The target is an antibiotic biosynthesis monooxygenase family protein from Actinomycetes.

Target sequence: MSDPTTDPVAAGQQSEYVFVNVLRLAGPAERFESIYADVAEYFSRQPGFRHYELLKSESDPDVYINIARWSGREAFLRATSNPEFRTRTRVGEVAAGDPQLCRIIRSAGQSG

Starting binder, a 68-residue minibinder: SRAAQARIEELFRELEELIRNSEGVSWYPNVQAAKARLRAIHRIGNLTPEDRRRLAEIYRIFGLRAPQ

Folding the sequences together gives this model.
């Protein structure tokens, strides 16, 4: 039974952000995946990083989707301000994207 | 046109500034500022072949997909 009298309605949404980038290859997939792994290793060490997935489209072999979860907007902005990030990211040489930093405005799921 | 081309050149200068001033600035807001300028250039239209070559390089630098 939910407790309607203590519902802090917006408490969780201020902190969680999801980064999404739908990328189309403009070069060899192997090079893209190598460059991506290098950048992902950097992100794995950053404060506030939670999780990433690199998805390969089932229907379009030239399309990858990067999804990453961050503890908050500031953590993401700080991680992508670091000179080490700029040294490592060369994905634009082999792919073109449309990066989107998103707030979660609705979600559902089963605990566990 | 003459005024439209002047505005396009100013937008290119702003894009070049975004590239030059990227140190210490968060990548994502910098990319979004670039997208706004790129949209404005395309909205003006009548792009010369030189304009298109400059755009291709800028899209590549920012890792952005060019519109069709």
């Amino acid at each position: 039974m939910s407790d309607p009298t203590t519902d802090p309605v917006a408490a969780g949404q201020q902190s969680e952000y999801v980064f999404v980038n739908v990328l189309r290859l403009a070069g060899p997939a192997e090079r893209f995946e190598s460059i991506y792994a290098d950048v992902a290793e950097y992100f794995s060490r950053q404060p506030g990083f939670r999780h990433y997935e690199l998805l390969k489209s089932e229907s379009d072999p030239d399309v990858y989707i990067n999804i990453a979860r961050w503890s908050g907007r500031e953590a993401f902005l700080r991680a992508t301000s670091n000179p080490e990030f700029r040294t490592r990211t060369r994905v634009g040489e082999v792919a073109a994207g449309d990066p989107q930093l998103c707030r979660i405005i609705r979600s559902a799921g089963q605990s566990g | 046109s003459r005024a439209a081309q002047a505005r396009i050149e100013e937008l290119f200068r702003e894009l070049e500034e975004l590239i030059r001033n990227s140190e210490g600035v968060s990548w994502y807001p910098n990319v979004q500022a670039a997208k706004a300028r790129l949209r404005a250039i395309h909205r003006i239209g009548n792009l010369t072949p030189e304009d298109r070559r400059r755009l291709a390089e800028i899209y590549r630098i920012f890792g952005l997909r060019a519109p069709q």

Every structure and every binding effect described here is computed, not measured at the bench.

Take the starting design as the baseline and change two binder residues at once, K35R/L64H. I'd welcome your opinion on whether K35R/L64H pushes the affinity of the binder up or down. Down, and by a large margin, in the prediction; the baseline stays. K35 sits on the binder's second helix and forms a salt bridge with the target's D98, while L64, in a loop near the C-terminus, rests against the target's P99. With both changes in place the model can't settle on a way to dock the binder, so there are no new contacts to read. Arginine keeps the positive charge, so charge alone doesn't explain the drop. Histidine is more polar than leucine and may suit P99 less well, but the two changes can't be separated.

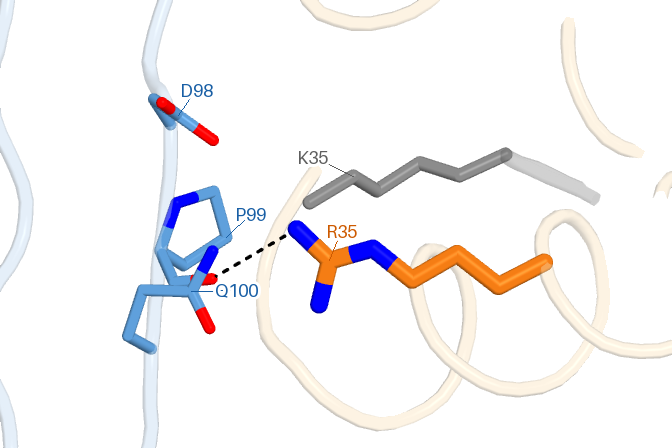
Close-up of K35R beside the target's D98, P99 and Q100, with the old side chain in gray, the new one in orange and the target's residues in blue. Dashes in these pictures mark polar contacts in a single prediction; the text follows the consensus of the predictions, so the two can differ.

Does V31R favour binding or disfavour it? It disfavours it, with a large predicted loss, and the baseline is kept. V31 is on the second helix, at the edge of the interface, where it makes only slight contact with the target's P99. Once arginine is there, the model no longer finds a dependable placement for the binder. A likely reason is size and charge: arginine is much longer than valine, and it brings a positive charge to a spot that held a small, greasy side chain.

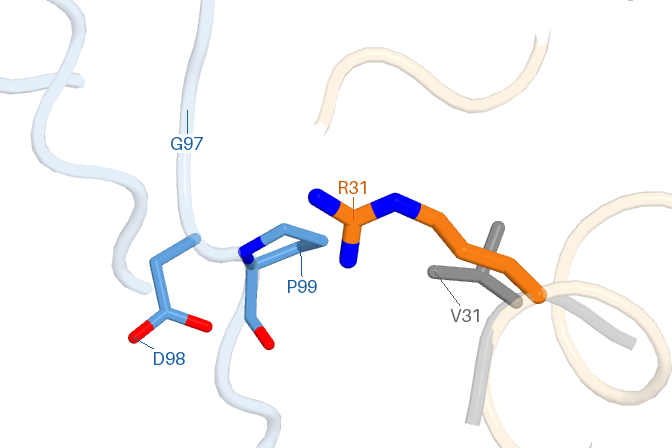
Close-up of V31R laid onto the earlier design's pose, with the target's G97, D98 and P99.

Next comes a pair, Y28F/L64Y. Any binding penalty from Y28F/L64Y? Yes, a large one is predicted, and the baseline doesn't move. Y28, on the second helix, lies against the target's F76, P99, Q100 and L101, and its side chain hydrogen-bonds to the backbone of L101. L64 touches P99. The modelled complex loses its definite pose, so the new contacts are unknown. Phenylalanine keeps the aromatic ring but has no hydroxyl, so the hydrogen bond to L101 can't form, which may be part of the cost. The bulkier Y64 could equally be to blame.

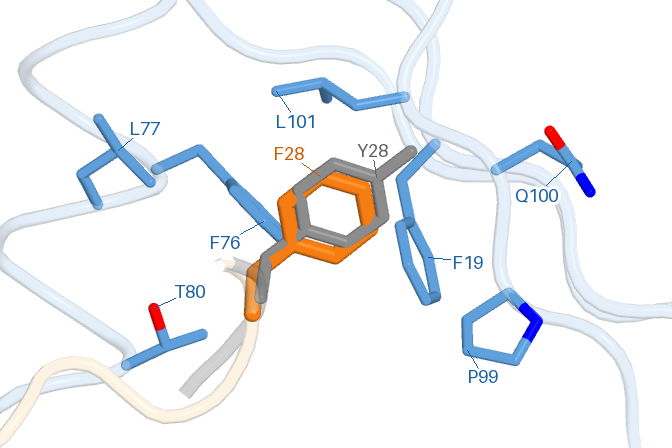
Close-up of Y28F, with the target's F19, F76, L77, T80, P99, Q100 and L101.

Now pair a change at the same tyrosine with one in the C-terminal loop: does Y28L/R65S do anything to binding at all? Yes, it's predicted to weaken it, by a plain rather than a large amount, so the baseline holds. L28 still lies against F76, P99 and L101, but it gives up Q100 and the hydrogen bond to L101's backbone. In the baseline, R65 leans on the target's R24 and A96, with two positive charges close together. S65 instead hydrogen-bonds through its side chain to the backbone of A96 and G97, and the existing backbone-to-backbone bond with G97 stays. The loss may come from leucine having neither ring nor hydroxyl, though the pairing leaves that unproven.

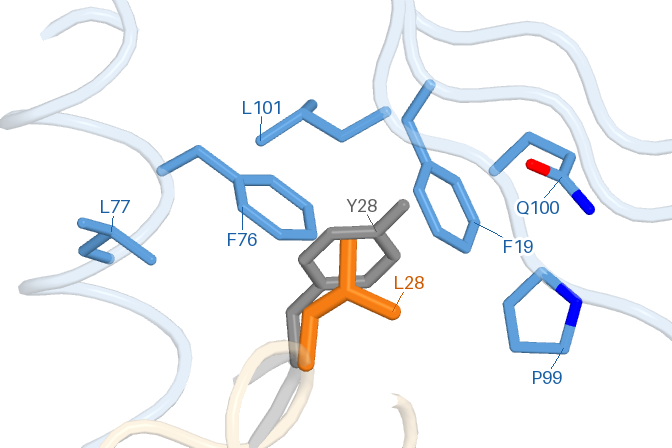
Close-up of Y28L, with the target's F19, F76, L77, P99, Q100 and L101.

True or false: Y28H/L64N makes the binder a weaker binder of the target. True, it becomes much weaker by prediction, and the baseline is unchanged. Both positions are familiar: Y28 covers F76, P99, Q100 and L101, and L64 sits on P99. The model gives no trustworthy docked arrangement for this variant, so the fate of those contacts can't be followed. Histidine and asparagine are both more polar than what they replace, which may fit poorly against the greasy F76, P99 and L101. How the blame divides between them is open.

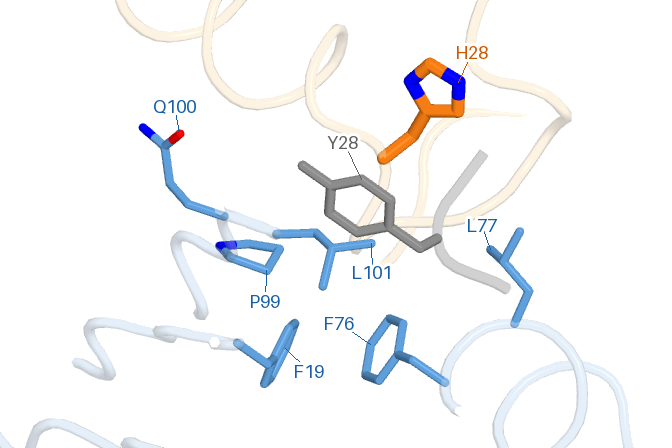
Close-up of Y28H, with the target's F19, F76, L77, P99, Q100 and L101.

For the S22A/R65T variant, indicate the direction of any change in binding to the target. Upward: binding is predicted to improve, by a plain margin, and S22A/R65T becomes the new baseline. S22, near the end of the first helix, had little contact with the target's R86; A22 now forms a hydrogen bond to R86 through its own backbone. In the C-terminal loop, R65 sat near the target's R24, which has the same charge. T65 drops that charge, and its side chain hydrogen-bonds to the backbone of A96 and G97, while the backbone pairing with G97 remains. Relief from the like charges may help, but neither change was tested alone.

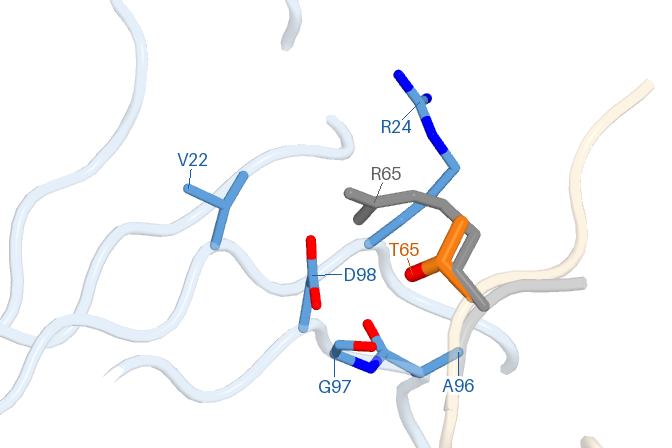
Close-up of R65T, with the target's V22, R24, A96, G97 and D98.

I'd welcome your opinion on whether W27F pushes the affinity of the binder up or down. Down, with a large predicted loss, so the baseline carries on without it. W27 begins the second helix and lies against the target's F19, F76, T80, F85 and P99, with a backbone-to-backbone hydrogen bond to T80. F27 is left touching just S81. Its neighbours suffer too: V25 loses its backbone hydrogen bond to R86, and S26 loses its side-chain bonds to T80 and to the backbone of L77. Phenylalanine is aromatic but smaller than tryptophan, and probably can't fill the same space.

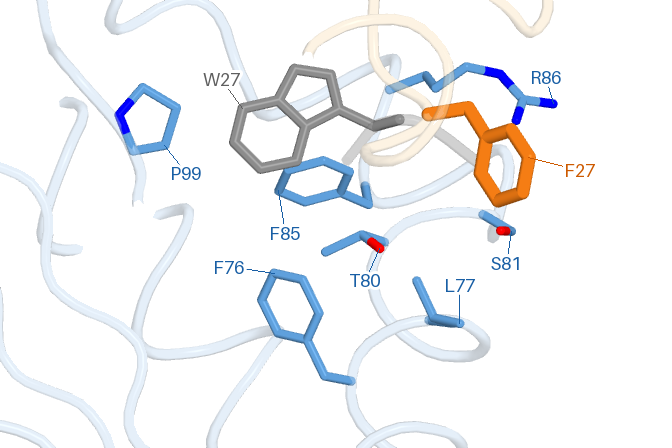
Close-up of W27F, with the target's F76, L77, T80, S81, F85, R86 and P99.

Does K35Q favour binding or disfavour it? It disfavours it, by a plain predicted margin, and the baseline stands. K35 has a salt bridge with the target's D98 and a hydrogen bond to the backbone of P99. Q35 keeps the P99 bond and still hydrogen-bonds to D98, but it's neutral, so the attraction between opposite charges is gone, a probable reason for the loss. Elsewhere, W27 and Y28 pick up some packing against R86, T80 and F85, while V25 and S26 lose their hydrogen bonds to R86, L77 and T80.

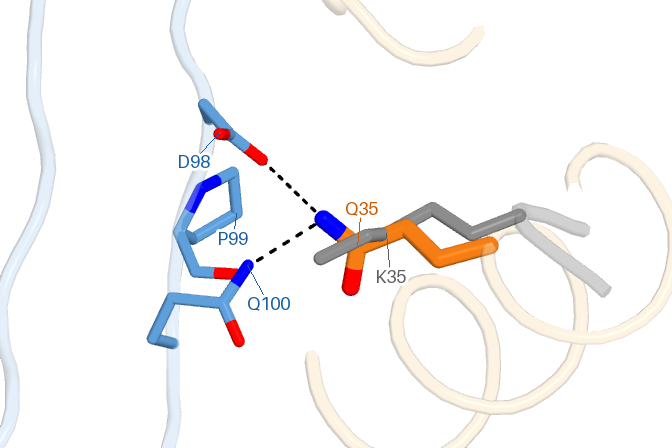
Close-up of K35Q, with the target's D98, P99 and Q100.

Any binding penalty from A22E/Y28Q? Yes, a large one in the prediction, and the baseline is retained. At the end of the first helix, E22 keeps the bond to R86, which comes from the backbone. On the second helix, Q28 still touches F19, F76, P99 and L101, but loses L77, Q100 and the side-chain bond to L101's backbone, gaining a backbone hydrogen bond to T80. S26 also loses its bonds to L77 and T80. Glutamine has no aromatic ring to lay over this greasy patch, which may matter, though E22 came along with it.

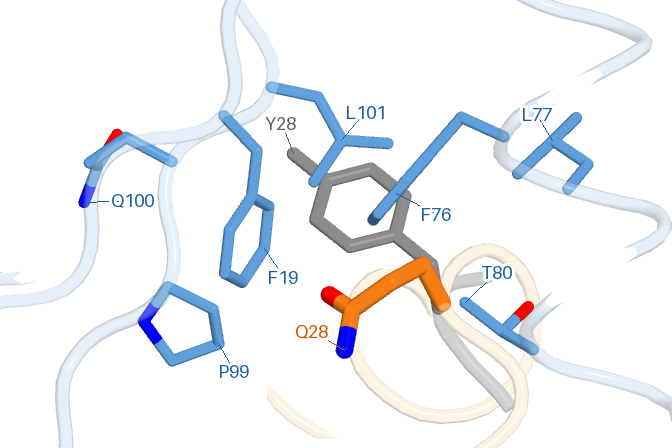
Close-up of Y28Q, with the target's F19, F76, L77, T80, P99, Q100 and L101.

Does E10R/T65P do anything to binding at all? Yes, it's predicted to weaken it greatly, so the baseline remains. E10, on the first helix, has no lasting contact with the target, and neither does R10. At position 65 the difference is plain to see: T65 holds the backbone of A96 and G97 with its side chain and pairs with G97 through its backbone, whereas P65 merely rests on A96. Proline lacks both threonine's hydroxyl and a backbone N–H, which probably explains the missing bonds. Strictly, the penalty belongs to the pair.

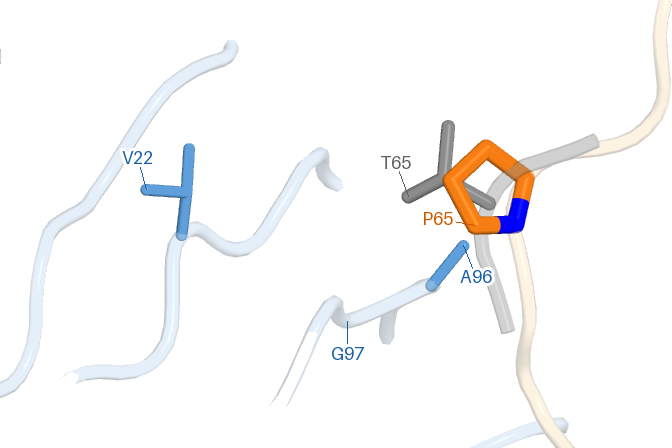
Close-up of T65P, with the target's V22, A96 and G97.

True or false: K35E makes the binder a weaker binder of the target. True, much weaker according to the prediction, and the baseline keeps its lysine. K35 reaches from the second helix to the acidic D98 and to the backbone of P99. E35 reverses the charge, and the model can no longer place the binder with confidence. Two negative charges facing each other would repel, which is the likely trouble.

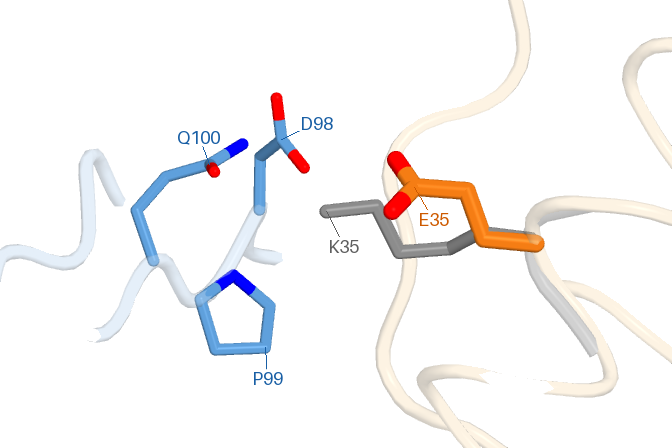
Close-up of K35E laid onto the earlier design's pose, with the target's D98, P99 and Q100.

For the S26N variant, indicate the direction of any change in binding to the target. Upward: a plain improvement is predicted, and S26N joins the baseline. S26 sits in the loop just before the second helix, with side-chain hydrogen bonds to the backbone of L77 and to T80 and S81. N26 keeps the bonds to L77 and T80, and swaps the one to S81 for packing against both T80 and S81. Y28 also gains contact with T80, while V25 loses its bond to R86 and W27 its contact with F19 and F76. Asparagine is polar like serine but larger, so it may cover more of this surface without giving up its key bonds.

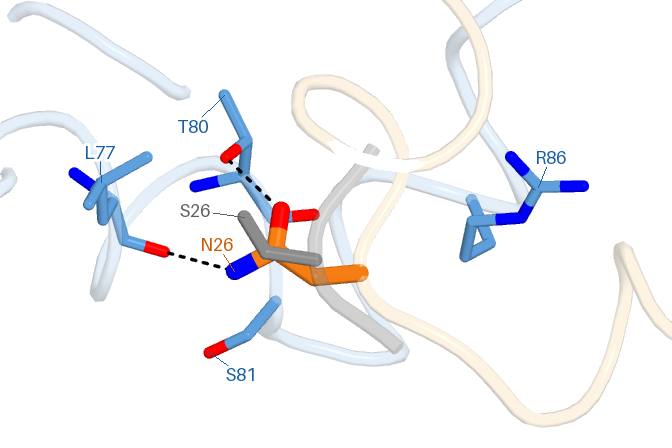
Close-up of S26N, with the target's L77, T80, S81 and R86.

I'd welcome your opinion on whether N26Q pushes the affinity of the binder up or down. Down, and the predicted drop is large; the baseline keeps N26. Glutamine carries the same amide group as asparagine, on a chain one carbon longer. Here Q26 hydrogen-bonds to S81 alone, losing T80 and the backbone of L77, and next door W27 loses its backbone pairing with T80. The extra length may be more than this spot can hold comfortably.

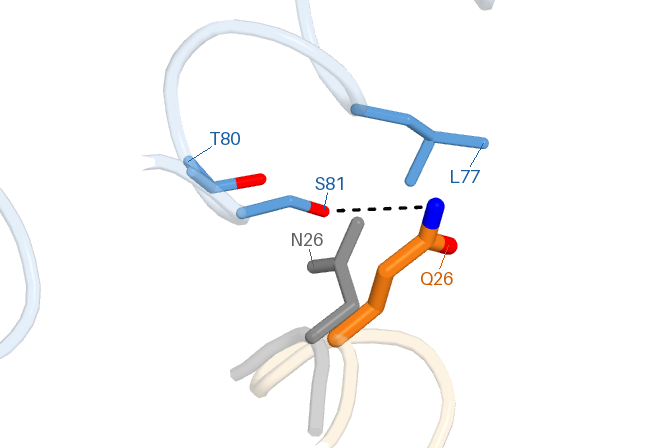
Close-up of N26Q, with the target's L77, T80 and S81.

Does Q32L favour binding or disfavour it? It disfavours it, with a large loss expected, and the baseline goes forward unchanged. Q32, on the second helix, uses its side chain to hydrogen-bond to the backbone of P99. L32 can't do that, being nonpolar, and packs against L101 instead; losing the polar link is a reasonable guess at the cause. N26 shifts as well, exchanging its hold on L77 and T80 for hydrogen bonds to S81, and V25 comes to rest on P83.

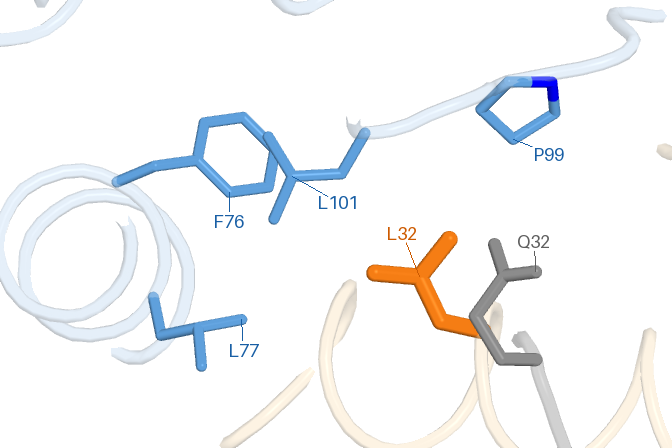
Close-up of Q32L, with the target's F76, L77, P99 and L101.

Any binding penalty from L64T? Yes, and the model expects it to be large, so the baseline keeps its leucine. L64, in the C-terminal loop, has light contact with A96, G97 and P99. T64 actually gains a side-chain hydrogen bond to G97's backbone. Yet T65 loses its bond to the backbone of A96, W27 loses its backbone pairing with T80, and Y28 moves off T80, though W27 regains F19. Threonine is smaller and less greasy than leucine, which may count against it, but the contacts at position 64 alone don't explain so big a drop.

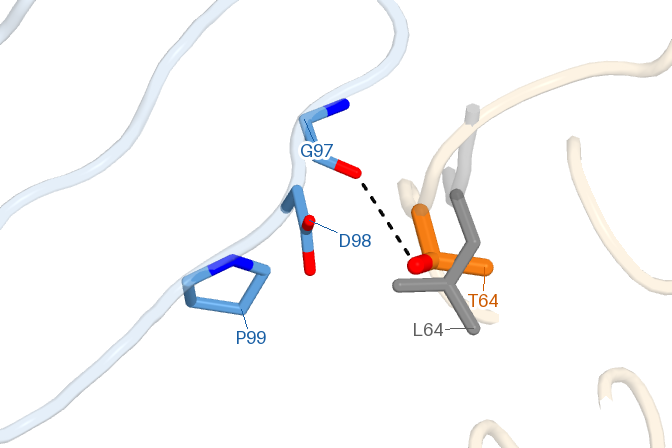
Close-up of L64T, with the target's G97, D98 and P99.

Does V31A/T65R do anything to binding at all? Yes, it's predicted to weaken it greatly, and the baseline isn't altered. A31 loses the faint touch that V31 had on P99. R65 bonds to the backbone of V22, packs on V22, A96 and G97, and keeps its backbone pairing with G97, but gives up the side-chain bonds to A96 and G97. W27 again loses its backbone bond to T80. Since new contacts appear too, with L64 on P99 and W27 on F19, the contact picture doesn't account for the size of the loss, nor say which change matters more.

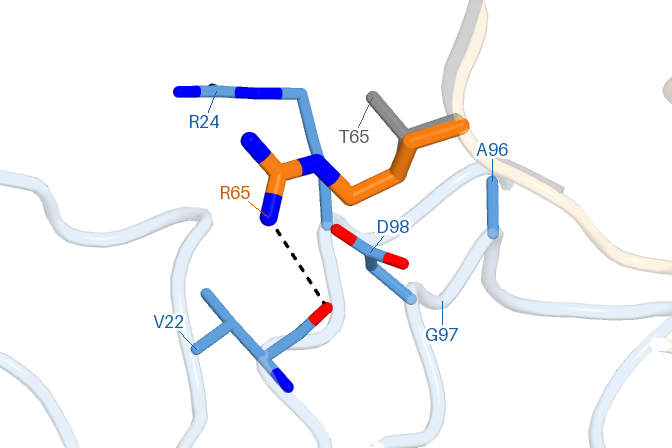
Close-up of T65R, with the target's V22, R24, A96, G97 and D98.

True or false: N26Q/P29L makes the binder a weaker binder of the target. True, far weaker in the prediction, and the baseline stays put. P29, in the first turn of the second helix, packs on L77, and L29 does the same. Q26 this time bonds to T80, S81 and the backbone of L77, so its own contacts look healthy. What goes missing is W27's backbone bond to T80. That may contribute, but the listed contacts don't fully explain the result.

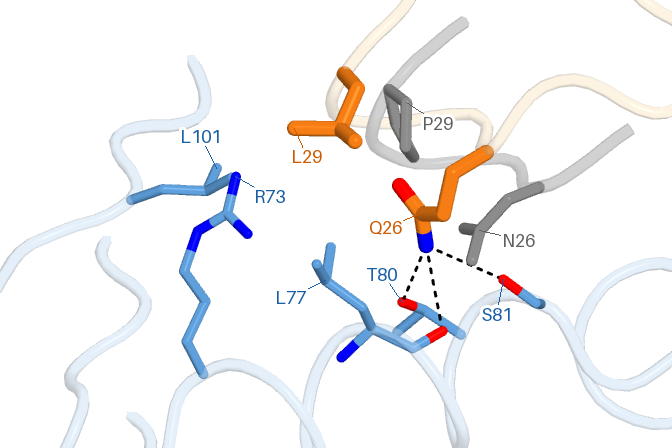
Close-up of N26Q and P29L, with the target's R73, L77, T80, S81 and L101.

For the Y28S/T65V variant, indicate the direction of any change in binding to the target. Downward: binding is predicted to deteriorate badly, and the baseline is kept. In that baseline Y28 covers F19, F76, L77, T80, P99, Q100 and L101 and bonds to L101's backbone, while T65 holds the backbone of A96 and G97. The variant yields no docked pose worth trusting. Serine is far too small to cover what tyrosine covers, and valine has no hydroxyl to bond with, so either change could hurt.

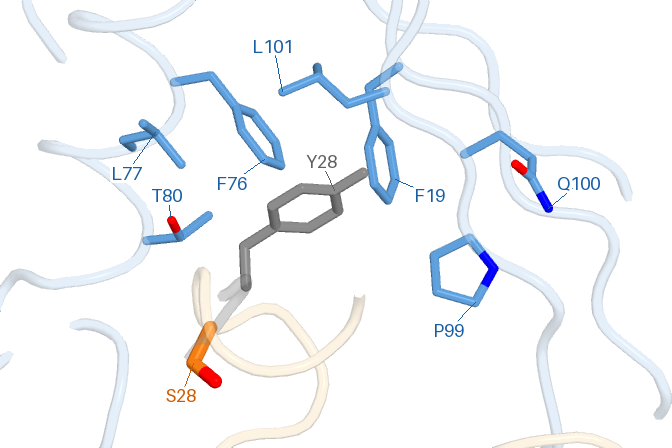
Close-up of Y28S, with the target's F19, F76, L77, T80, P99, Q100 and L101.

The baseline at this point is the best design overall. It differs from the start by S22A, S26N and R65T, and is predicted to bind far better than the starting design.

Final binder: SRAAQARIEELFRELEELIRNAEGVNWYPNVQAAKARLRAIHRIGNLTPEDRRRLAEIYRIFGLTAPQ

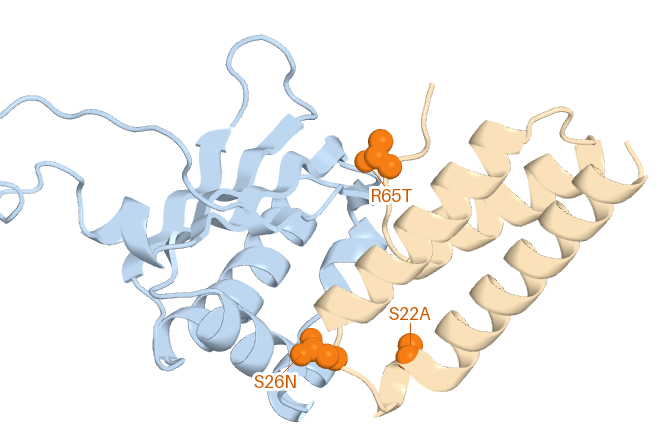
The whole final complex, with the target in pale blue, the binder in pale orange and the side chains that differ from the start as orange spheres.

What does this target want from a binder? The predictions favor a second helix that opens with a large aromatic residue: W27 lies against T80, F85, R86 and P99, and even phenylalanine falls well short. Beside it, Y28 offers a broad ring plus a hydrogen bond to L101's backbone. Phenylalanine, leucine, histidine, glutamine and serine all did worse there, though each arrived with a second change, so the case for tyrosine is strong but not isolated.

Just ahead of the helix, position 26 favors a compact polar side chain facing L77, T80 and S81. Asparagine is predicted to beat serine, and the longer glutamine to lose. Further along, Q32 should stay polar for P99's backbone, and position 35 should stay lysine opposite D98: a neutral side chain costs something, a negative one much more, and arginine, tested only alongside L64H, gives no support for a swap.

In the C-terminal loop, threonine at 65 looks best, reaching the backbone of A96 and G97, but its benefit came together with S22A. Proline, arginine and valine there all appeared in poor pairs. Leucine at 64 is worth keeping, since threonine alone was costly. Avoid arginine at V31, too: a light contact at the edge of the interface is no guarantee that a position will tolerate a large, charged side chain.